Biochemist: The target is DNA-directed RNA polymerase subunit alpha, with this sequence: MMFAEVEMKLAQYAQWAGNPLRPLNFPGRSIYARAIPDTIDEDALPALSDEEARAVGNALLALKQHQPQSHRAIEARFFFRMADDEIGRRCGLGTRKRVHEIRQRGYAFLQGRLSV

The starting nanobody, numbered sequentially along its chain, is: QVQLQESGGGLVQAGGSLRLSCAAAGRTSSIRRMGWFRQAPGKEREFVGTMILHLGSTYYADSVKGRFIISRDNAKNTVYLQMNSLKPEDTAVYYCAALTVDPSGRRHRLYWGQGTQVTVSS

This is the structural model for those sequences.
Amino acid sequence: MMFAEVEMKLAQYAQWAGNPLRPLNFPGRSIYARAIPDTIDEDALPALSDEEARAVGNALLALKQHQPQSHRAIEARFFFRMADDEIGRRCGLGTRKRVHEIRQRGYAFLQGRLSV
Amino acid sequence: QVQLQESGGGLVQAGGSLRLSCAAAGRTSSIRRMGWFRQAPGKEREFVGTMILHLGSTYYADSVKGRFIISRDNAKNTVYLQMNSLKPEDTAVYYCAALTVDPSGRRHRLYWGQGTQVTVSS
């Protein structure tokens, strides 16, 4: 996996940003608010420090400015847990293969920004 | 703790627009997401949209995509829901929600506002 370290940082950042889970991370029609617990504990990845998380977030903001399609695909993958075919349909980014290419380009950008 | 206060609900004709506000108070630095849900009479509360606060990224339910816009005012700890091209089916109580994350990144807690009524007449 060429970008495993970037993908790990993105997963850790999503956890920090309040995403891994269910409460506000809903694809359109799958979860009713009534089923959401008030508190969720996670078997989680090692936490990023606030400093590390802000570095990842700032890299993502730079990605958004320079490669908006890559940012959208990565956002959908890590913060909304969409598979690549769903990303293609819901974000207007084409086929599963095209979405995969778009994400890989974004990972390369982030790798350069995060020195990983 | 976090307190959320919605405002801006009311009666509007179909095709019209309305802007809801949600002001957050308390331990607002722990809030990482904010979003909107709605509940029509006799229905389950359903997701409308959410924003990842640090990134400003938004995501919407298919039924409102292209018509509703979430924005924020960083200086006031306030998020907005701009609702355009309103339909009678949008009639509901709209709830603001905020997700906090503790320093370990492991504990997530969801807070709700009390809701504001939106009624769209034919």
């Amino acid at each position: 996996m060429m970008f495993a370290e970037v993908e790990m940082k993105l997963a850790q950042y999503a956890q920090w940003a309040g995403n891994p889970l269910r409460p506000l991370n809903f694809p359109g029609r799958s979860i009713y608010a009534r089923a959401i617990p008030d508190t969720i504990d996670e078997d989680a990845l090692p936490a990023l420090s606030d400093e590390e998380a802000r570095a990842v977030g700032n890299a993502l903001l730079a990605l958004k400015q320079h490669q908006p399609q890559s940012h959208r695909a990565i956002e959908a993958r890590f913060f909304f847990r969409m598979a690549d075919d769903e990303i293609g349909r819901r974000c207007g980014l084409g086929t599963r293969k095209r979405v995969h290419e778009i994400r890989q380009r974004g990972y390369a950008f982030l790798q350069g920004r995060l020195s990983v | 703790q976090v307190q959320l206060q919605e405002s801006g609900g009311g009666l509007v004709q179909a095709g019209g627009s309305l802007r809801l506000s949600c002001a957050a108070a308390g331990r607002t630095s722990s809030i990482r997401r904010m979003g909107w849900f709605r509940q029509a009479p006799g229905k389950e509360r359903e997701f409308v949209g959410t924003m990842i606060l640090h990134l400003g990224s938004t995501y919407y339910a298919d039924s409102v995509k292209g018509r509703f816009i979430i924005s924020r005012d960083n200086a006031k700890n306030t998020v907005y829901l701009q609702m355009n091209s309103l339909k009678p089916e949008d009639t509901a109580v709209y709830y603001c929600a905020a997700l906090t994350v503790d320093p370990s990144g492991r504990r997530h807690r969801l807070y709700w506002g009390q809701g504001t009524q939106v009624t769209v007449s034919s």

Structural biologist: All structures here are computed models, and the binding outcomes are predicted from them, not measured.

Biochemist: What does S57N do in the binder's CDR2?

Structural biologist: Ser57 hydrogen-bonds to the target's Glu75. The variant ranks worse than the starting sequence, our working design. It has no reliable modeled placement, but I suspect the longer amide cannot reproduce the hydroxyl's bonding geometry.

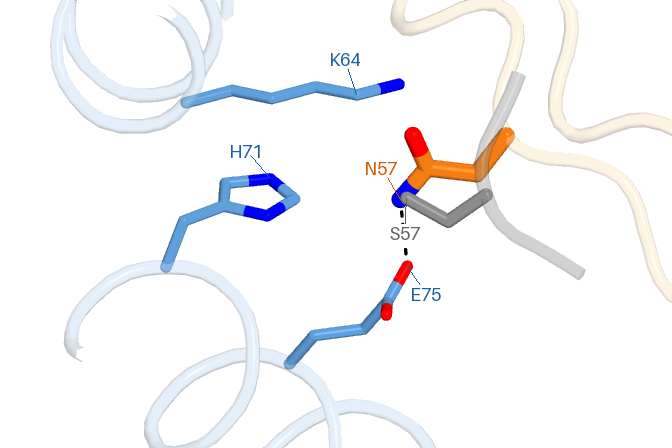
S57N near target Lys64, His71 and Glu75, with the old side chain gray, the new one orange and target residues blue. The close-ups each come from a single predicted structure, whose polar contacts are dashed; the description keeps to bonds found in a majority of the models.

Biochemist: And T50H, in the same loop?

Structural biologist: Thr50 rests against the target's Phe80. With histidine, the ranking is essentially unchanged. His50 meets target Phe26 instead, while binder Arg33 and Tyr59 trade some partners. Gains and losses seem to cancel, and we keep threonine.

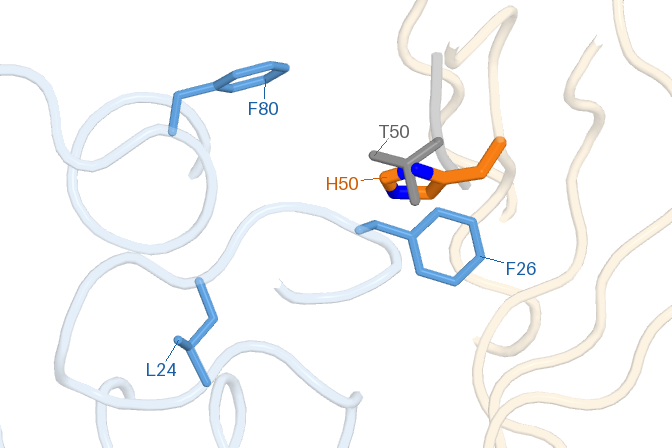
T50H with target Leu24, Phe26 and Phe80.

Biochemist: What happens with R32I in CDR1?

Structural biologist: Arg32 hydrogen-bonds to the backbone of target Trp16 and lies against Trp16 and Ala17. The variant is predicted to bind more weakly. Its contacts are uncertain, but isoleucine has neither arginine's reach nor a side-chain hydrogen-bond donor.

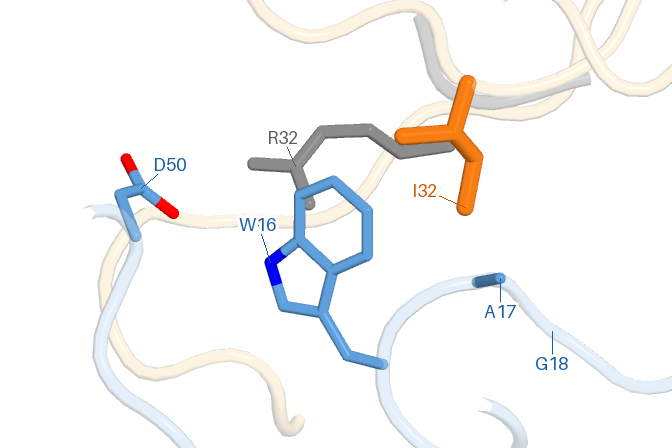
R32I beside target Trp16, Ala17, Gly18 and Asp50.

Biochemist: How does R106T fare in CDR3?

Structural biologist: Arg106 pairs its backbone with that of target Glu42 and touches Ala44. Threonine ranks worse, with no dependable binding geometry. It could make the same backbone bond in principle, so the loss may involve the long side chain or the loop's shape.

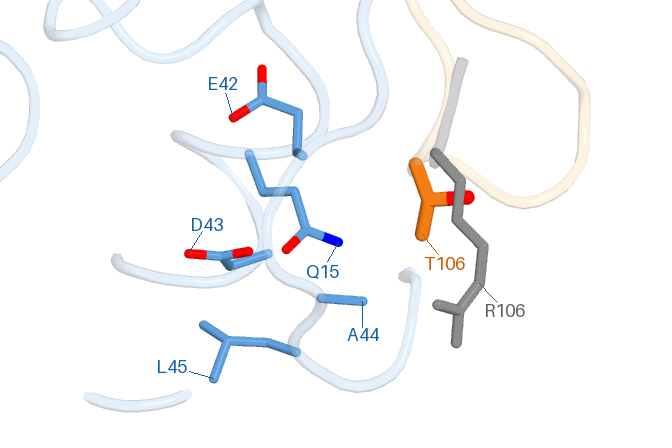
R106T with target Gln15 and Glu42 through Leu45.

Biochemist: What about G105H, next door?

Structural biologist: Gly105 only grazes the target's Gln15. Predicted binding is weaker with histidine, and the model cannot settle on an arrangement. Glycine may allow a turn that residues with side chains adopt less easily.

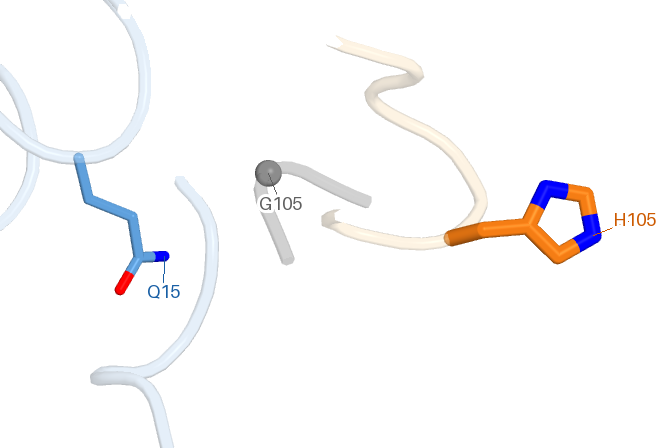
G105H laid onto the earlier design's pose, near target Gln15.

Biochemist: And S104I?

Structural biologist: Ser104 makes glancing contact with target Gln15 and Ala47. This variant ranks worse and cannot be placed with confidence. Such faint contacts explain little, though a branched hydrophobic group may suit this exposed loop poorly.

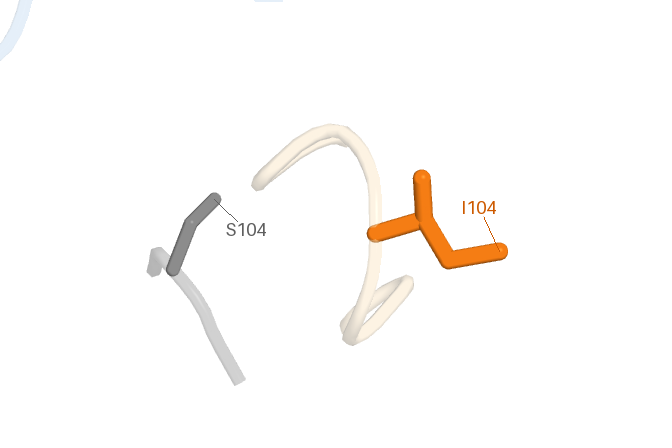
S104I laid onto the earlier design's pose, with no target residue close enough to draw.

Biochemist: Back in CDR2, what comes of G56I?

Structural biologist: Gly56 just brushes the target's Lys64. With isoleucine, the nanobody is predicted to bind more weakly, and its position is uncertain. Restricting the backbone here could disturb binder Leu55 and Ser57, which both engage the target.

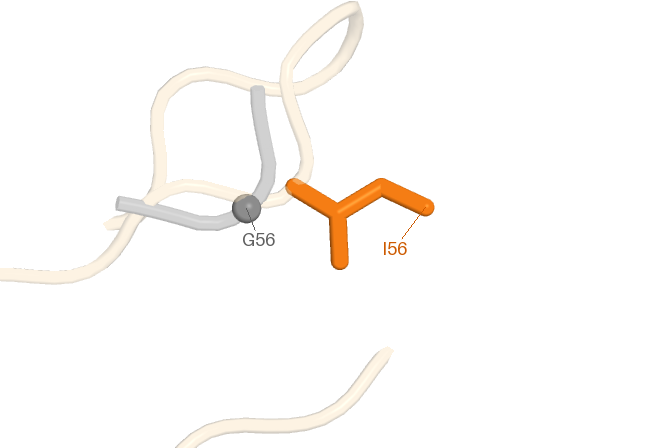
G56I, with no target residue near enough to be shown.

Biochemist: How does S57T compare with the working design?

Structural biologist: It replaces the serine bonded to target Glu75 while retaining a hydroxyl. It ranks worse, without a trustworthy model of the complex. Since asparagine and threonine are both bigger than serine, space may be tight here.

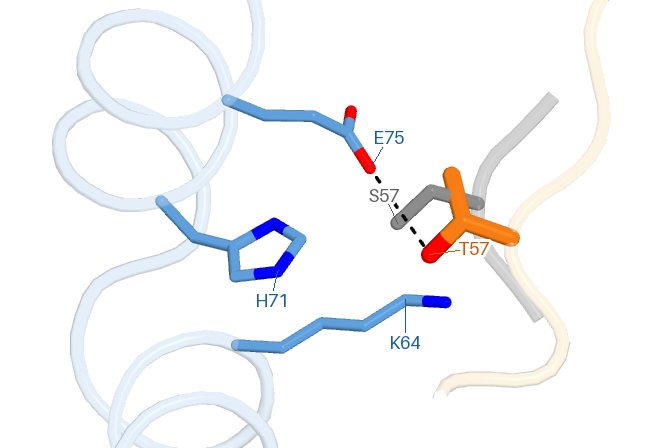
S57T near target Lys64, His71 and Glu75.

Biochemist: What does R32W do?

Structural biologist: It removes the arginine that lies along target Trp16 and Ala17 and bonds to the Trp16 backbone. Weaker binding is predicted, with no clear placement. Taken with isoleucine, this suggests that hydrophobic bulk cannot replace a flexible chain with a charged, bonding tip.

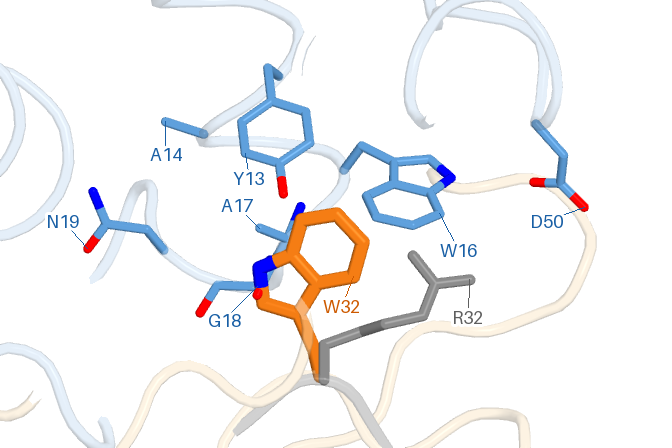
R32W laid onto the earlier design's pose, with target Tyr13, Ala14, Trp16 through Asn19, and Asp50.

Biochemist: And G105K?

Structural biologist: The starting point is again the glycine skimming target Gln15. Lysine ranks worse, and its contacts cannot be read reliably. Two quite different side chains have now cost something here, which fits a need for glycine's small size or backbone freedom.

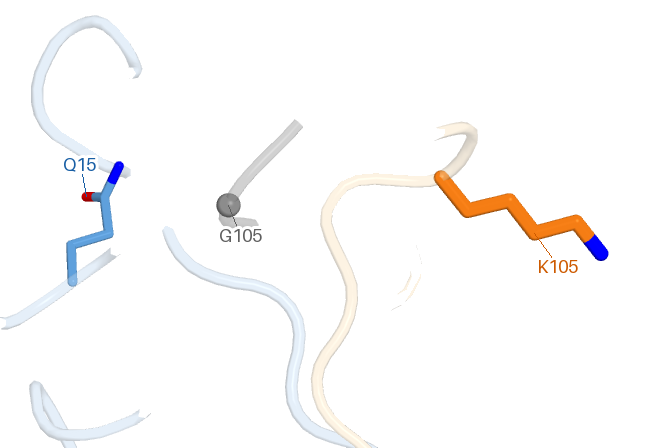
G105K laid onto the earlier design's pose, beside target Gln15.

Biochemist: What is the effect of R33D in CDR1?

Structural biologist: Arg33 hydrogen-bonds to the backbone of target Phe79. The aspartate variant is predicted to bind more weakly and finds no convincing fit. A short carboxylate probably cannot reach that backbone, nor could it donate a bond to a carbonyl.

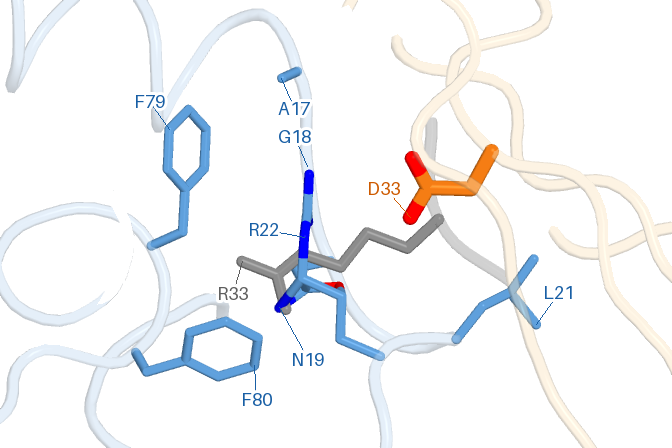
R33D among target Ala17, Gly18, Asn19, Leu21, Arg22, Phe79 and Phe80.

Biochemist: What about L110N in CDR3?

Structural biologist: Leu110 has only marginal contact with target Ile36 and Pro37. The variant ranks better and becomes the working design. Asn110 merely grazes those two and Arg34, but the nanobody shifts. Its Arg106 and His108 gain backbone pairings with target Asp41 and Thr39, and its Arg107 meets Ile40. Binder Arg33 loses its bond to Phe79, and Tyr59 leaves Met82. The benefit is probably indirect, with a polar residue letting CDR3 lie more closely along the target loop.

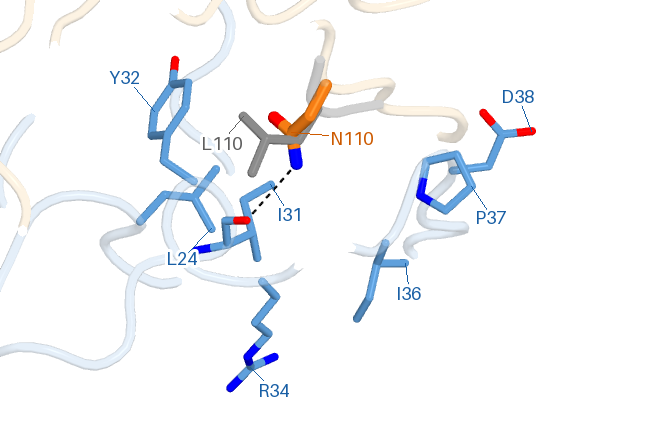
L110N with target Leu24, Ile31, Tyr32, Arg34, Ile36, Pro37 and Asp38.

Biochemist: With Asn110 in place, how does H54Q do?

Structural biologist: His54, in CDR2, hydrogen-bonds to target Tyr13 and sits against Tyr13, Trp16 and Gly57. Glutamine ranks worse. It keeps the bond and both aromatic contacts but loses Gly57, as the binder moves and its Phe37 picks up target Asn25. The flat ring may fill this site better than an amide.

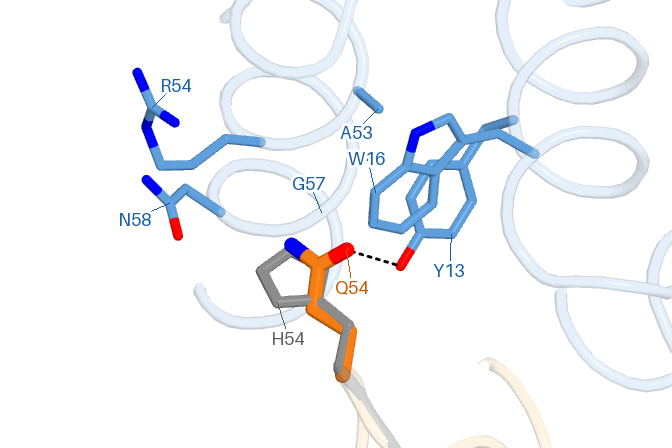
H54Q with target Tyr13, Trp16, Ala53, Arg54, Gly57 and Asn58.

Biochemist: What happens with I52L?

Structural biologist: Ile52, also in CDR2, leans on the target's Phe79. Predicted binding weakens with this substitution. Leucine touches the same phenylalanine, so the contacts do not explain the difference.

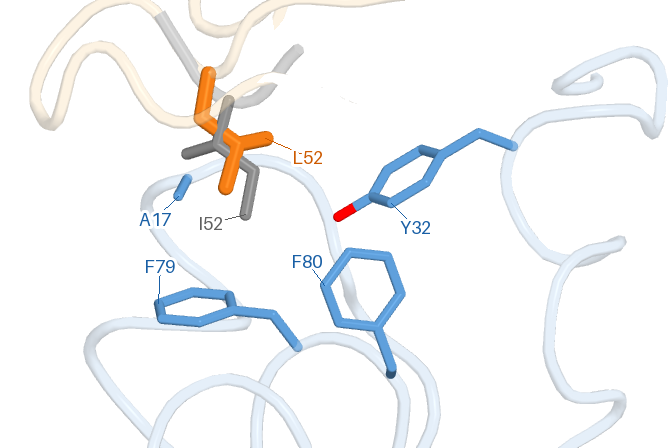
I52L near target Ala17, Tyr32, Phe79 and Phe80.

Biochemist: And L55S?

Structural biologist: Leu55 nestles among target Tyr13, Gly57, Leu60, Leu61 and Phe79. The variant ranks far worse, and no credible complex emerges. Small, polar serine would leave this hydrophobic pocket largely empty, so leucine is probably a principal anchor.

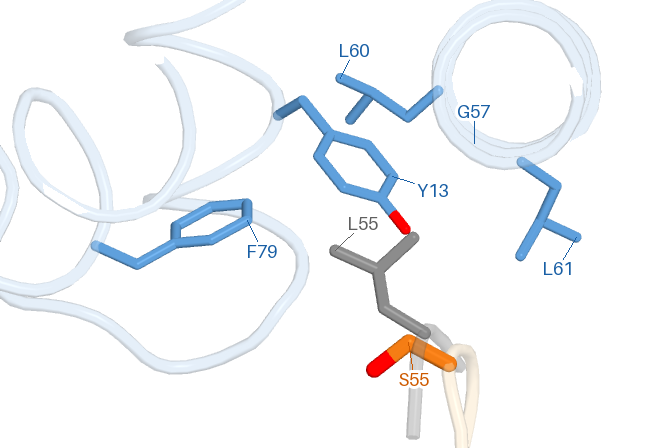
L55S amid target Tyr13, Gly57, Leu60, Leu61 and Phe79.

Biochemist: How does R33T turn out?

Structural biologist: In the current working design, Arg33 bonds to the backbone of target Gly18 and touches Tyr32. Threonine is predicted to bind more weakly. The nanobody repositions, and Thr33 only brushes Ala17 and Gly18. Like aspartate, it seems too short to do arginine's job.

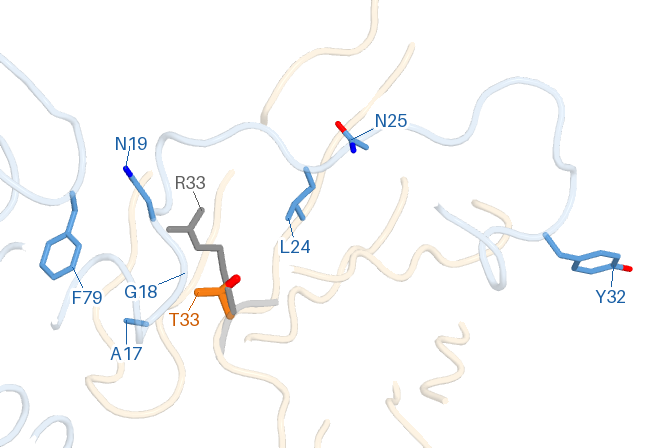
R33T with target Ala17, Gly18, Asn19, Leu24, Asn25, Tyr32 and Phe79.

Biochemist: What does T50D do?

Structural biologist: Binder Thr50 now has just a slight contact with target Tyr32. The variant ranks far better, and we carry it forward. Asp50 hydrogen-bonds to the backbone of target Leu21 and contacts Leu21 and Phe80. The binding orientation shifts, with binder Arg33 gaining bonds to the Ala17 and Asn19 backbones and settling against Gly18. Binder His54 loses Gly57, and His108 loses Pro20. I infer that the compact carboxylate accepts a backbone bond and helps organize this target loop beside Arg33. Histidine made no such bond, although that variant still had Leu110.

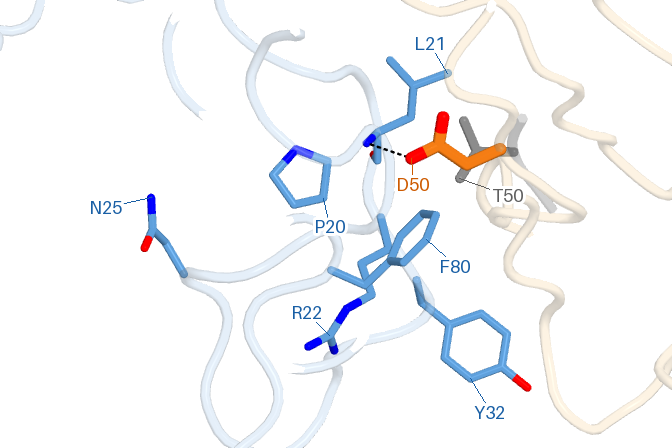
T50D with target Pro20, Leu21, Arg22, Asn25, Tyr32 and Phe80.

Biochemist: What about T58P in CDR2?

Structural biologist: Thr58 lightly touches target Arg72 and Phe80. Proline ranks worse and holds no consistent contact with the target. Binder Asp50 and Ile52 lose Phe80, and Arg33 loses a bond to Phe79, despite new contacts for Ile52 and His54. Proline's ring and missing amide hydrogen may distort the strand that faces those phenylalanines.

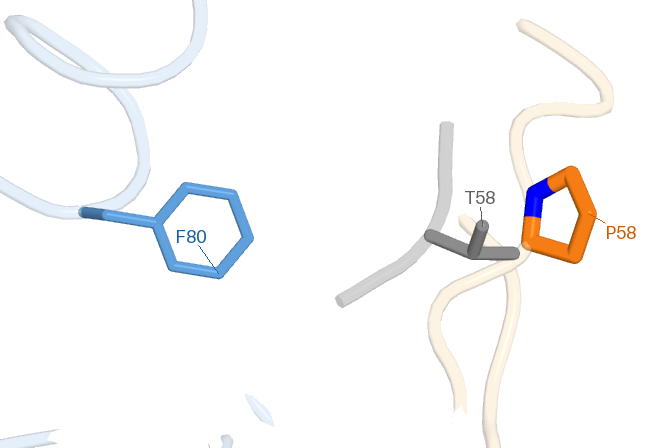
T58P beside target Phe80.

Biochemist: And I52L, now with the binder's Asp50 present?

Structural biologist: Here Ile52 contacts both Phe79 and Phe80 of the target. This time leucine is predicted to bind more tightly, and it joins the working design. It keeps Phe79 and exchanges Phe80 for Ala17, while binder Leu99 loses target Leu21. The same substitution ranked worse alongside Thr50, so its value depends on context. The shift that came with T50D may have created a space better suited to leucine's branching.

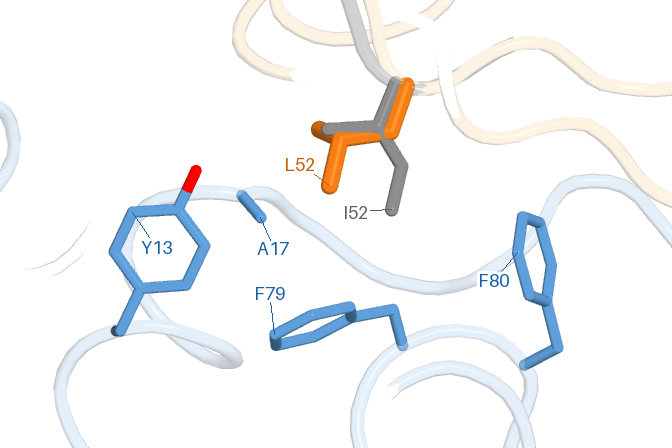
I52L with target Tyr13, Ala17, Phe79 and Phe80.

Biochemist: Which design comes out best overall?

Structural biologist: The one carrying T50D/I52L/L110N, which ranks far better than the start and has a confidently modeled interface: QVQLQESGGGLVQAGGSLRLSCAAAGRTSSIRRMGWFRQAPGKEREFVGDMLLHLGSTYYADSVKGRFIISRDNAKNTVYLQMNSLKPEDTAVYYCAALTVDPSGRRHRNYWGQGTQVTVSS

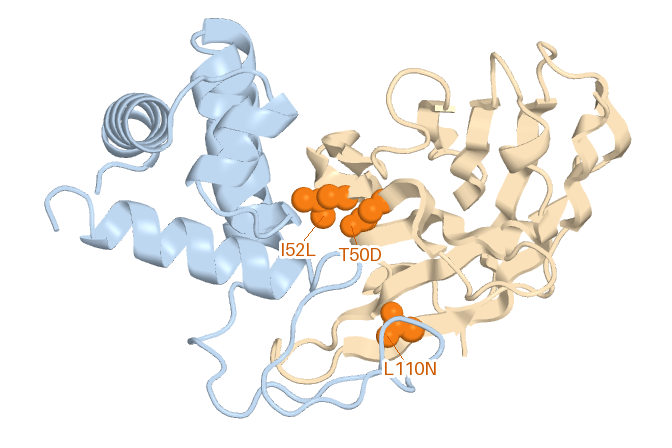
The whole final complex, with the target pale blue, the binder pale orange and side chains that differ from the start as orange spheres.

Biochemist: So what does this target want from a binder?

Structural biologist: The predictions favor a hydrophobic anchor surrounded by well-placed hydrogen bonds, many to the target's backbone. In CDR2, Leu55 fills the pocket around target Tyr13, Leu60, Leu61 and Phe79. Beside it, the favored residues are the His54 ring against Tyr13 and Trp16, and small Ser57 bonded to Glu75. Binder Asp50 bonds to the Leu21 backbone, and leucine at 52 is preferred only with that aspartate present.

In CDR1, long, positive donors are favored. Arg32 reaches the target's Trp16 backbone and forms a salt bridge with the target's Asp50, while Arg33 bonds to the backbone of Ala17 through Asn19 and of Phe79. CDR3 does best running along target Ile36 to Asp41, with backbone pairing from Arg106 and His108 and a polar Asn110, which in the final model bonds to the Ile36 and Pro37 backbone. Binder Phe37 and Phe47 cover target Leu21, and Asp62 pairs with Arg90, though no variant tests these.

The predictions argue against a small polar residue at binder position 55 above all. They also disfavor replacing Arg32, Arg33 or Arg106 with the shorter or hydrophobic residues tried, glutamine at 54, enlarging Ser57, and proline at 58. Added bulk at Gly56, Ser104 or Gly105 is disfavored too, even though those residues hardly meet the target.